The target was the head-tail connector protein from Secundilactobacillus kimchicus, possibly one domain of it; proteins of this family help join the head of a tailed phage to its tail. The binder was a nanobody, a single antibody domain that reaches its target mainly through three loops, CDR1, CDR2 and CDR3. No experiment stands behind what follows: the structures and the effects on binding alike were computed by models. Residues are numbered sequentially along each chain as shown, not by an antibody numbering scheme.

Target sequence: MSETSLDDLKVSLRIDGTNSDDMLTRFIETAESFIKNAINSTDDVSDFVAQDKVKPLFETAVIALASVYYEYRSAVSPYSANVVNLSVNAIIGQLRGLYDTYSERGGFCEKS

Starting nanobody: QVQLVESGGGLVQAGGSLRLSCAASGRISDTDLIAWFRQAPGKEREFVAAVLGDDFTEYADSVKGRFTISRDNAKNTVFLQMNSLKPEDTAVYYCAALVPPLRGGLVEVEDYWGQGTQVTVSS

Co-folded model of the target and the binder:
């Protein structure tokens, strides 16, 4: 789990302090597992999502999905959930396209 | 699809205990958030407790130390053990599941709710 993802999620949710860190970390880990499986259901995509050109896009989807877990406690409206579904699915489509290129070449061109 | 059925509600004296059960008829995965909510007459529904996976639990401040949520993965069932009950715990208790399943490779976040079970705590 990325330390940046936790900080970004906290900013997105307007959370101060560290009281929620364990909970938010668990939500991030769960969301990461979902997004990785959505990219490819059989491959280990951990190296792919760690790539510099991929990581920000991956983390954006993770943060959006993790936010749903957090806001569930406050009975977040169905409208908010629908917006998250649309944006996350658009990002998954982009990640799949990038992964097809990545897996075909055995990596990205900047690899040495 | 997931159907949730609560049971174990009833009438109990203050200081007593009840154990609520939430039986799921569909598959519940480690990524589903299972929660208990409650609603007293004339009040908004409020969060009580949640479990995610095998080991993460969270409680509302008003029930910490008195209520325990647990999950039996083998029976696809979630429990709420309620001890030291108070009259203000009187409410309809709902089991809910937040299910962010992948459907055909897409995220479709959905929630499912049971019909509720009445808990009445007499003074």
């Amino acid at each position: 789990m990325s330390e940046t993802s936790l900080d970004d999620l906290k900013v997105s949710l307007r959370i101060d302090g560290t009281n929620s860190d364990d909970m938010l970390t668990r939500f991030i880990e769960t969301a990461e597992s979902f997004i990785k499986n959505a990219i490819n259901s059989t491959d280990d995509v951990s190296d792919f999502v760690a790539q510099d050109k991929v990581k920000p896009l991956f983390e954006t989807a993770v943060i959006a999905l993790a936010s749903v877990y957090y806001e569930y406690r406050s009975a977040v409206s169905p409208y908010s959930a629908n917006v998250v579904n649309l944006s996350v699915n658009a990002i998954i489509g982009q990640l799949r396209g990038l992964y097809d290129t990545y897996s075909e070449r055995g990596g990205f061109c900047e690899k040495s | 699809q997931v159907q949730l059925v609560e049971s174990g509600g009833g009438l109990v004296q203050a200081g007593g205990s009840l154990r609520l059960s939430c039986a799921a008829s569909g598959r519940i995965s480690d990524t589903d958030l299972i929660a208990w909510f409650r609603q007293a007459p004339g009040k908004e529904r409020e969060f009580v407790a949640a479990v995610l996976g095998d080991d993460f639990t969270e409680y509302a401040d008003s029930v910490k130390g008195r209520f325990t949520i647990s999950r039996d993965n083998a029976k696809n069932t979630v429990f709420l053990q309620m001890n030291s009950l108070k009259p203000e715990d009187t409410a309809v208790y709902y089991c809910a599941a937040l299910v962010p399943p992948l459907r055909g490779g897409l995220v479709e976040v959905e929630d499912y709710w049971g019909q509720g079970t009445q808990v009445t705590v007499s003074s």

The site lay on the target's helices. Its centre was greasy and aromatic, with F27, F34, V68, Y69 and Y72, while arginines R26, R73 and R96 and the polar residues N85 and N89 offered charge and hydrogen bonds around it. In the starting nanobody, CDR1 placed T31 and L33 near the target's aromatic residues. CDR2 contributed L52 against F27 and two acids, D55 and E58, paired with R26 and R73. CDR3 supplied most of the rest, including L98 against V68, Y69 and Y72. This starting design was the first current lead, and each variant was compared with the lead of its moment.

The first variant carried G53S, in CDR2. The binder's G53 made only marginal contact with the target's R26. Predicted affinity was lower, so the current lead was unchanged. The model could not place S53 with confidence, so its contacts offer no explanation. Serine is larger than glycine, and the added bulk may have suited this tight spot poorly.

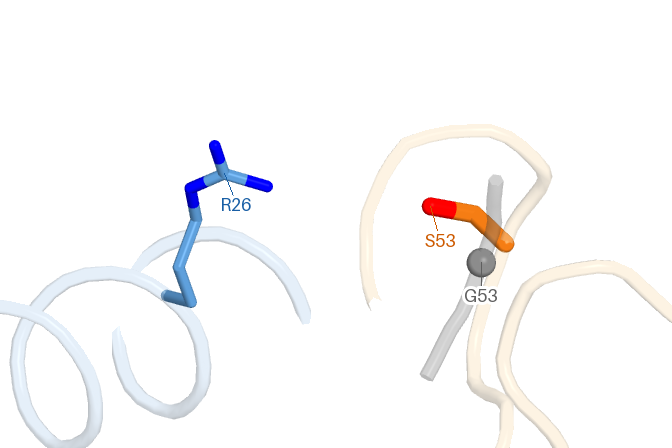
Close-up of G53S beside the target's R26, with the old side chain in gray, the new one in orange and the target's residues in blue. Dashes in these pictures mark polar contacts in a single prediction; a bond that most other predictions lack is treated as absent in the text.

The next variant combined two CDR3 replacements, L98P and P100A. In the lead, L98 sat against the target's V68, Y69 and Y72, and P100 rested on F34. Together the replacements were expected to hurt binding, and neither was kept. Neither new residue had a trustworthy modelled position. Both were smaller than leucine, so lost greasy contact is a plausible cause, but the pair cannot be separated.

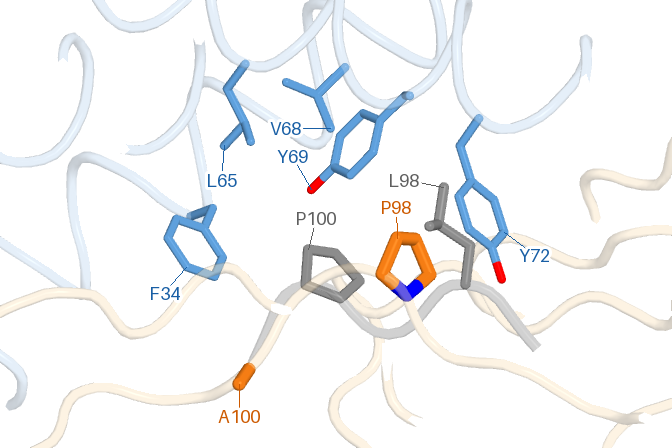
Close-up of L98P and P100A near the target's F34, L65, V68, Y69 and Y72.

Another CDR3 pair followed, P100I with V109I. P100 touched F34 of the target, while V109 contributed a backbone hydrogen bond to N85. This variant was predicted to stabilize the complex by a large margin, and both isoleucines were carried forward in a new current lead. I100 now reached F34, L65 and Y69; I109 kept the backbone bond to N85 and also packed against L65, V68, A81 and V84. The binder's L52 gained contact with Y69, though V107 lost V88. The likely reason is a larger apolar surface meeting a greasy patch, with the credit shared between the two.

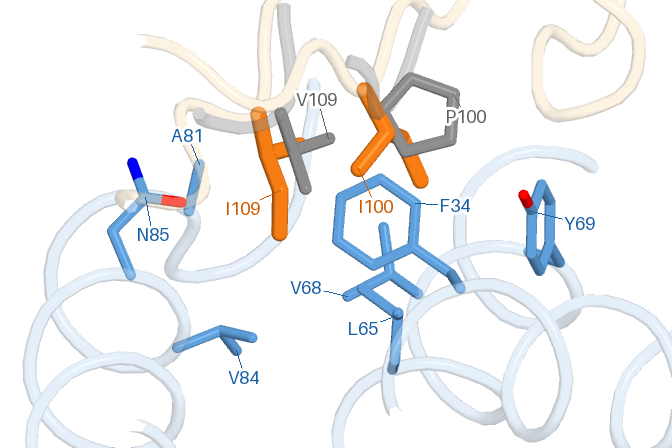
Close-up of P100I and V109I with the target's F34, L65, V68, Y69, A81, V84 and N85.

D111K then reversed a charge near the end of CDR3. The binder's D111 had lain against the target's Y72 and P78. Predicted affinity was essentially unchanged, and the lead kept D111. K111 still touched Y72 but no longer P78. Since D111 had no charged partner on the target, reversing its charge probably cost little.

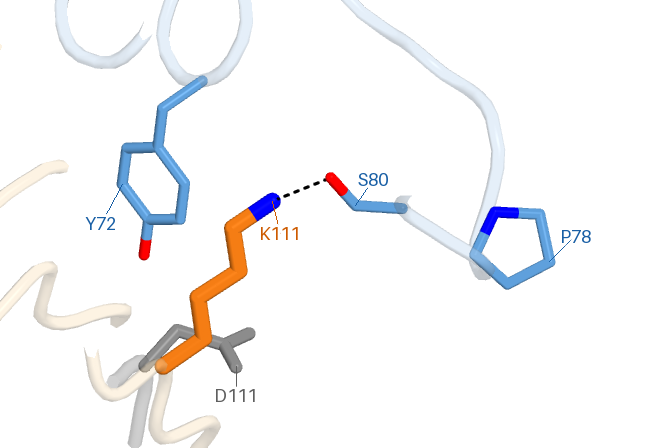
Close-up of D111K with the target's Y72, P78 and S80.

The following variant placed two phenylalanines in the binder at once, L33F in CDR1 and L98F in CDR3. L33 had packed against the target's F27, Y69 and Y72, and L98 against V68, Y69 and Y72. The modelled interaction became much weaker, and both leucines stayed. Neither phenylalanine was placed confidently. Both replacements kept the greasy character, so the larger aromatic rings may simply not have fitted, though which one did the harm is unknown.

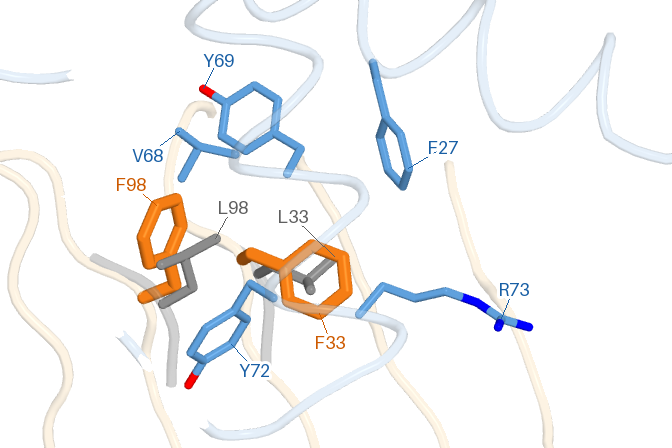
Close-up of L33F and L98F with the target's F27, V68, Y69, Y72 and R73.

Attention moved to CDR2 with L52Y. The binder's L52 touched the target's F27, T30 and Y69, and its backbone hydrogen-bonded to R26. Tyrosine here was predicted to destabilize the complex, and L52 was retained. Y52 kept only its contact with F27; T30, Y69 and the bond to R26 were all lost. Its bulkier, more polar side chain seems a poor substitute for leucine in this pocket.

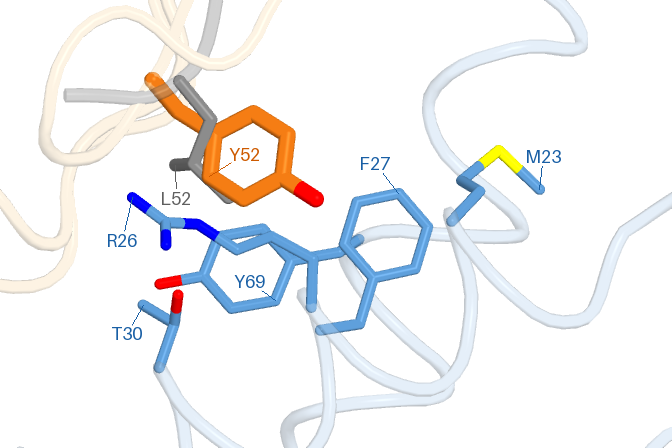
Close-up of L52Y with the target's M23, R26, F27, T30 and Y69.

The same position was then given an acid, L52E, in place of the leucine that met F27, T30 and Y69. With R26 close by, a new charge pair was conceivable. Predicted affinity nevertheless fell, and the lead did not change. E52 did form a salt bridge with R26 and a hydrogen bond to T30, and it kept the backbone bond to R26. But it gave up F27 and Y69, while the binder's T31 lost F34 and L33 lost Y69. The new polar contacts apparently did not repay the lost apolar ones.

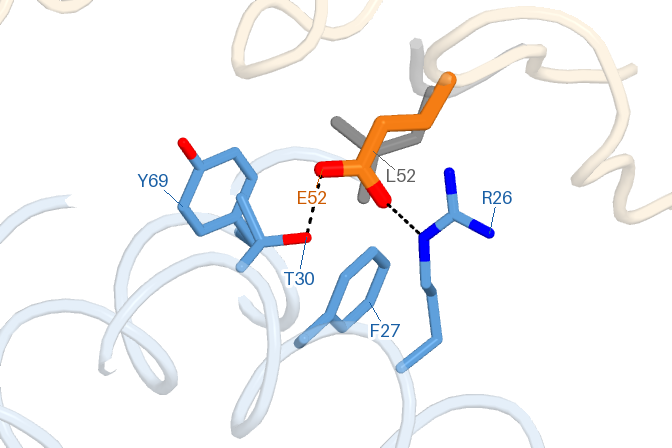
Close-up of L52E with the target's R26, F27, T30 and Y69.

L98G removed the whole side chain of the CDR3 leucine that packed on V68, Y69 and Y72 of the target. This single replacement was expected to hurt binding badly, and L98 stayed in the lead. The model gave no reliable position for G98. Glycine has no side chain with which to fill the greasy space, which probably accounts for much of the loss.

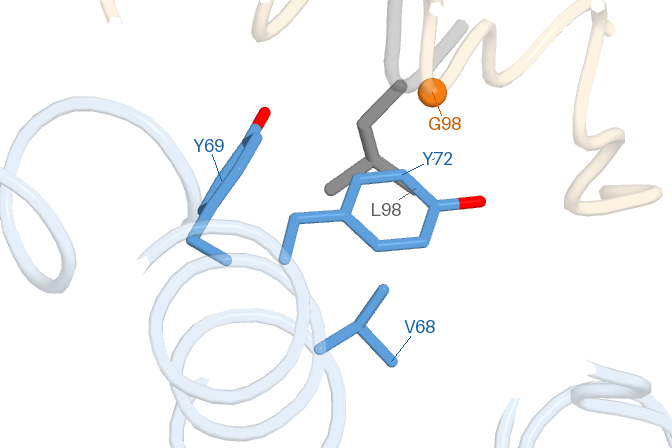
Close-up of L98G with the target's V68, Y69 and Y72.

A gentler change at position 52, L52I, came together with Y112F in CDR3. L52 had its usual contacts with F27, T30 and Y69 and its backbone bond to R26; Y112 only grazed the target's Y72. The modelled interaction got weaker, and neither replacement was adopted. I52 kept the R26 bond, F27 and Y69 but lost T30, while F112 grazed Y72 as before. Isoleucine's different shape may have fitted less well, but the pairing leaves the cause open.

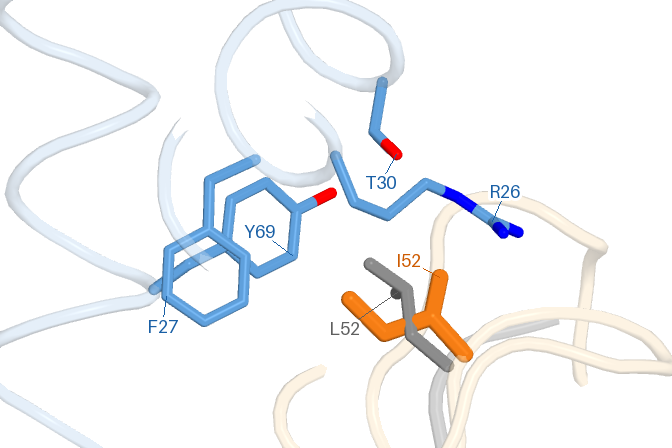
Close-up of L52I with the target's R26, F27, T30 and Y69.

G53T and L98M were tried together next. G53 lay at the fringe of contact with the target's R26, and L98 held its place against V68, Y69 and Y72. The pair was predicted to destabilize the complex strongly, so the lead retained G53 and L98. Neither T53 nor M98 had a dependable modelled position. Methionine is apolar like leucine, so greasiness alone may not satisfy position 98, but T53 could share the blame.

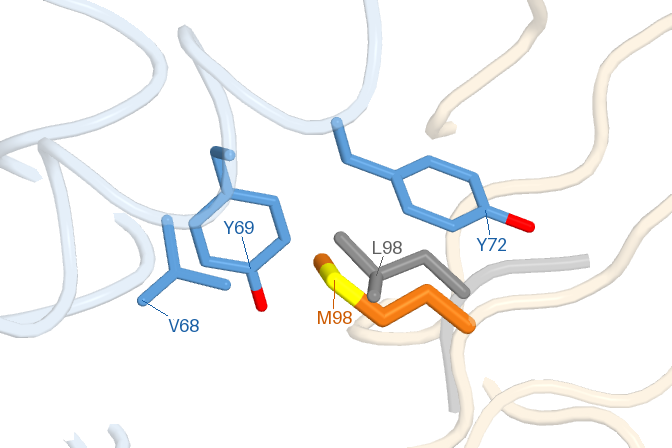
Close-up of L98M with the target's V68, Y69 and Y72.

The next variant joined E58D in CDR2 with I109T in CDR3. The binder's E58 packed on M23 and R73 and formed a salt bridge with R73. I109 packed on L65, V68, A81, V84 and N85, with its backbone bonded to N85. Predicted affinity barely moved, and the lead kept E58 and I109. D58 preserved the salt bridge, whereas T109 was left with A81 and N85, including a hydrogen bond to N85. Elsewhere F56 gained F27 and V107 gained V88, while D111 lost Y72. These gains may have offset the lost greasy contact.

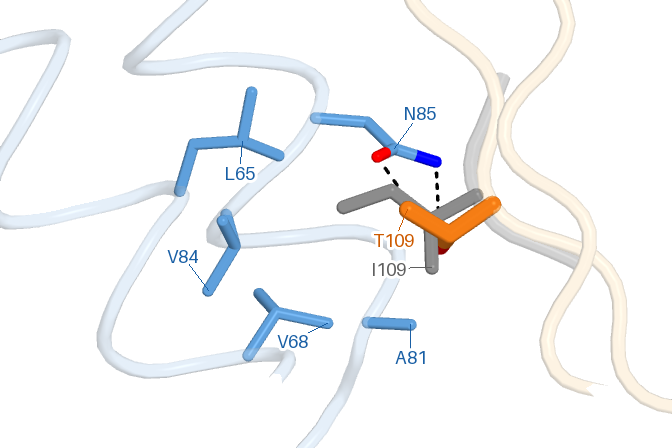
Close-up of I109T with the target's L65, V68, A81, V84 and N85.

P101G changed a CDR3 proline that made only slight contact with F34 of the target. This variant was predicted to bind better than the lead, and G101 was carried forward alongside I100 and I109. G101 touched F34 just as lightly. The one recorded gain was between the binder's V107 and V88, so direct contacts explain little. Glycine allows a backbone more freedom than proline, which may have helped the loop settle.

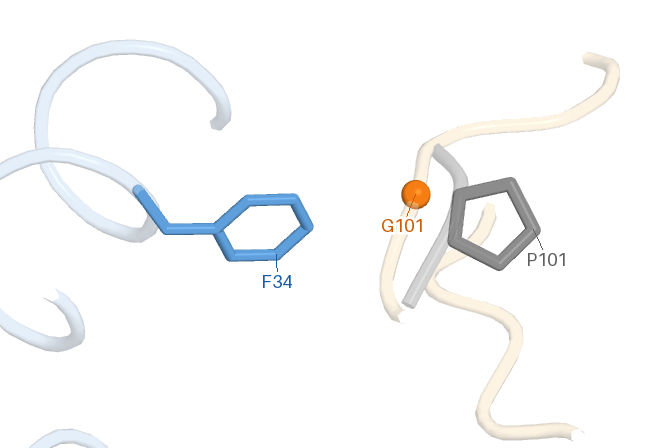
Close-up of P101G beside the target's F34.

With G101 now in the lead, I100T was paired with E108Y. I100 packed on the target's F34, L65 and Y69, while E108 was only just in reach of N85. The pair was expected to hurt binding, and neither change was kept. T100 held on to F34 but lost L65 and Y69; Y108 remained marginal, and the binder's I109 lost V68. A smaller, more polar side chain at position 100 is a reasonable explanation, although Y108 was not tested separately.

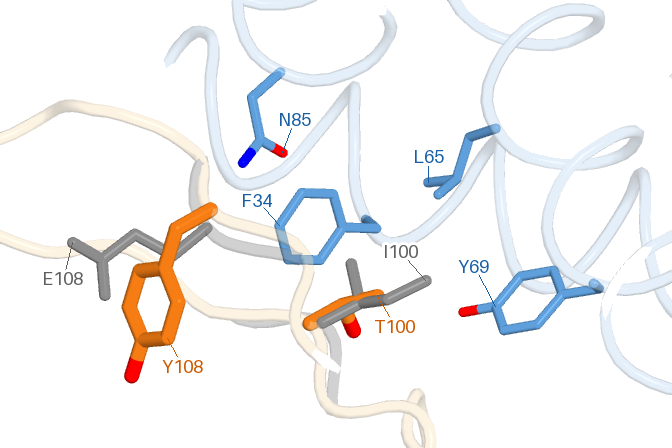
Close-up of I100T and E108Y with the target's F34, L65, Y69 and N85.

Position 52 returned with L52F, accompanied by A97V in CDR3. L52 still touched F27, T30 and Y69 and bonded to R26 through its backbone; A97 skimmed Y72. Predicted affinity was lower, and L52 and A97 remained. F52 packed on R26, F27, T30 and Y69, but the backbone bond was gone. Nearby, F56 gained D22 and L102 gained N37, while V107 lost F34. Losing the R26 bond may have mattered more than the added aromatic surface, though A97V clouds the comparison.

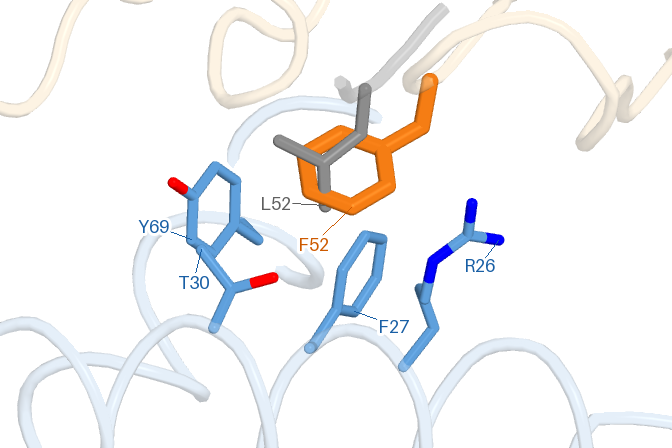
Close-up of L52F with the target's R26, F27, T30 and Y69.

L98S, a lone replacement, put a small polar residue where L98 had met the target's V68, Y69 and Y72. The modelled interaction weakened greatly, and the leucine stayed. S98 touched only Y72, and a new contact between the binder's F56 and F27 did not make up the difference. Serine is too small and too polar to replace leucine's apolar contact, which likely explains the drop.

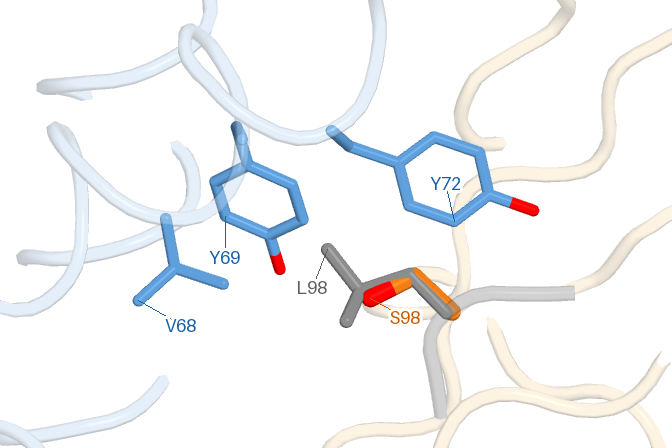
Close-up of L98S with the target's V68, Y69 and Y72.

D30E in CDR1 was combined with L102A in CDR3. D30 lightly touched T30 of the target, whereas L102 packed on F34 and A38. Together they were predicted to destabilize the complex severely, and the lead was left intact. E30 touched T30 as lightly as before, but A102 lost A38 and only brushed F34. The shortened side chain at 102 is the likelier cause, though the pair was never split.

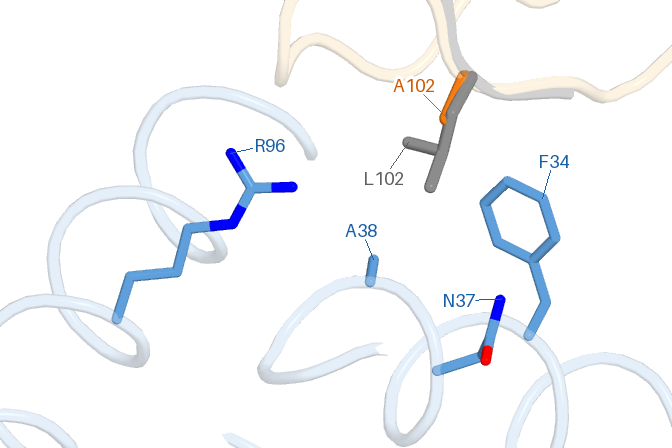
Close-up of L102A with the target's F34, N37, A38 and R96.

E58D appeared again, this time with L106V in CDR3. In the lead, E58 now packed only on M23 of the target, and L106 packed on N89. The predicted effect was close to neutral, so both original residues stayed. D58 formed a salt bridge with R73, and the binder's A96 gained Y72. Against that, V106 met N89 only weakly, and I109 lost V84 and its backbone bond to N85. The new charge pair may have balanced those losses.

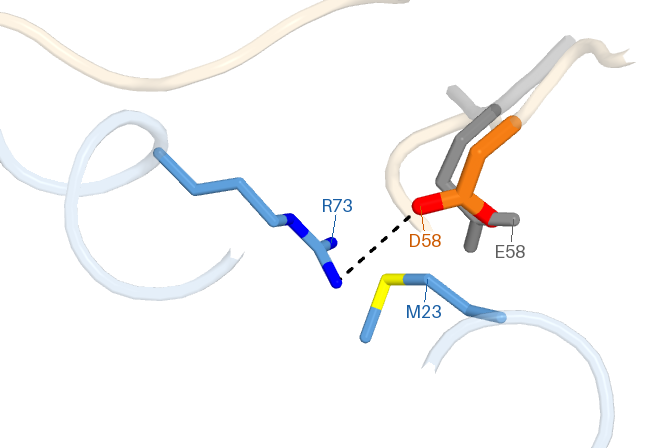
Close-up of E58D with the target's M23 and R73.

The best design overall was therefore the lead carrying P100I, V109I and P101G. Its predicted affinity was far higher than the starting nanobody's, and its modelled interface was moderately confident.

Final nanobody: QVQLVESGGGLVQAGGSLRLSCAASGRISDTDLIAWFRQAPGKEREFVAAVLGDDFTEYADSVKGRFTISRDNAKNTVFLQMNSLKPEDTAVYYCAALVIGLRGGLVEIEDYWGQGTQVTVSS

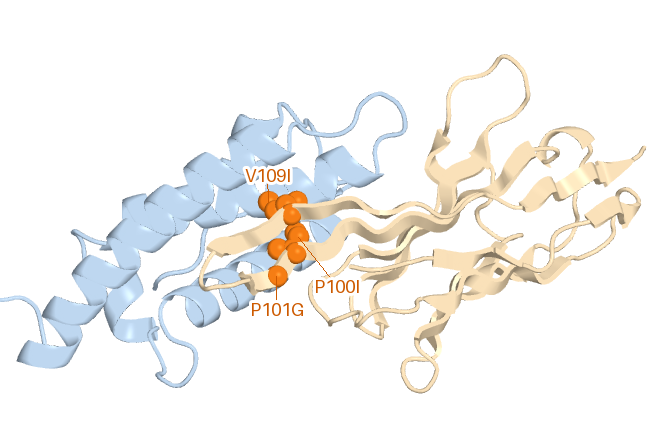
The whole final complex, with the target in pale blue, the binder in pale orange and the side chains that differ from the start shown as orange spheres.

What this target wanted, according to the predictions, was a well-fitted apolar core. Position 98 was the clearest case: leucine was favored, glycine and serine alone were each much worse, and the variants containing proline, phenylalanine or methionine also lost ground. Leucine was likewise favored at 52, where tyrosine and glutamate failed alone and isoleucine and phenylalanine failed in company. A salt bridge to R26 did not rescue the glutamate.

Position 100 appeared to want a sizeable apolar side chain facing F34, L65 and Y69, and position 102 a leucine against F34 and A38, though both lessons rest on paired replacements. Isoleucine at 109 arrived with a large gain, yet threonine there, paired with E58D, was nearly neutral, so its own share is uncertain. Glycine was favored at 101, and also at 53, where serine alone was worse.

Around the core, an acid at 58 suited R73, with aspartate and glutamate appearing interchangeable in the pairs tried. D55 faced R26 throughout but was never varied. Position 111 tolerated either charge. The predictions therefore favor keeping the leucines at 52 and 98, avoiding small or polar residues in the greasy centre, and not trading apolar contact there for a new charge pair.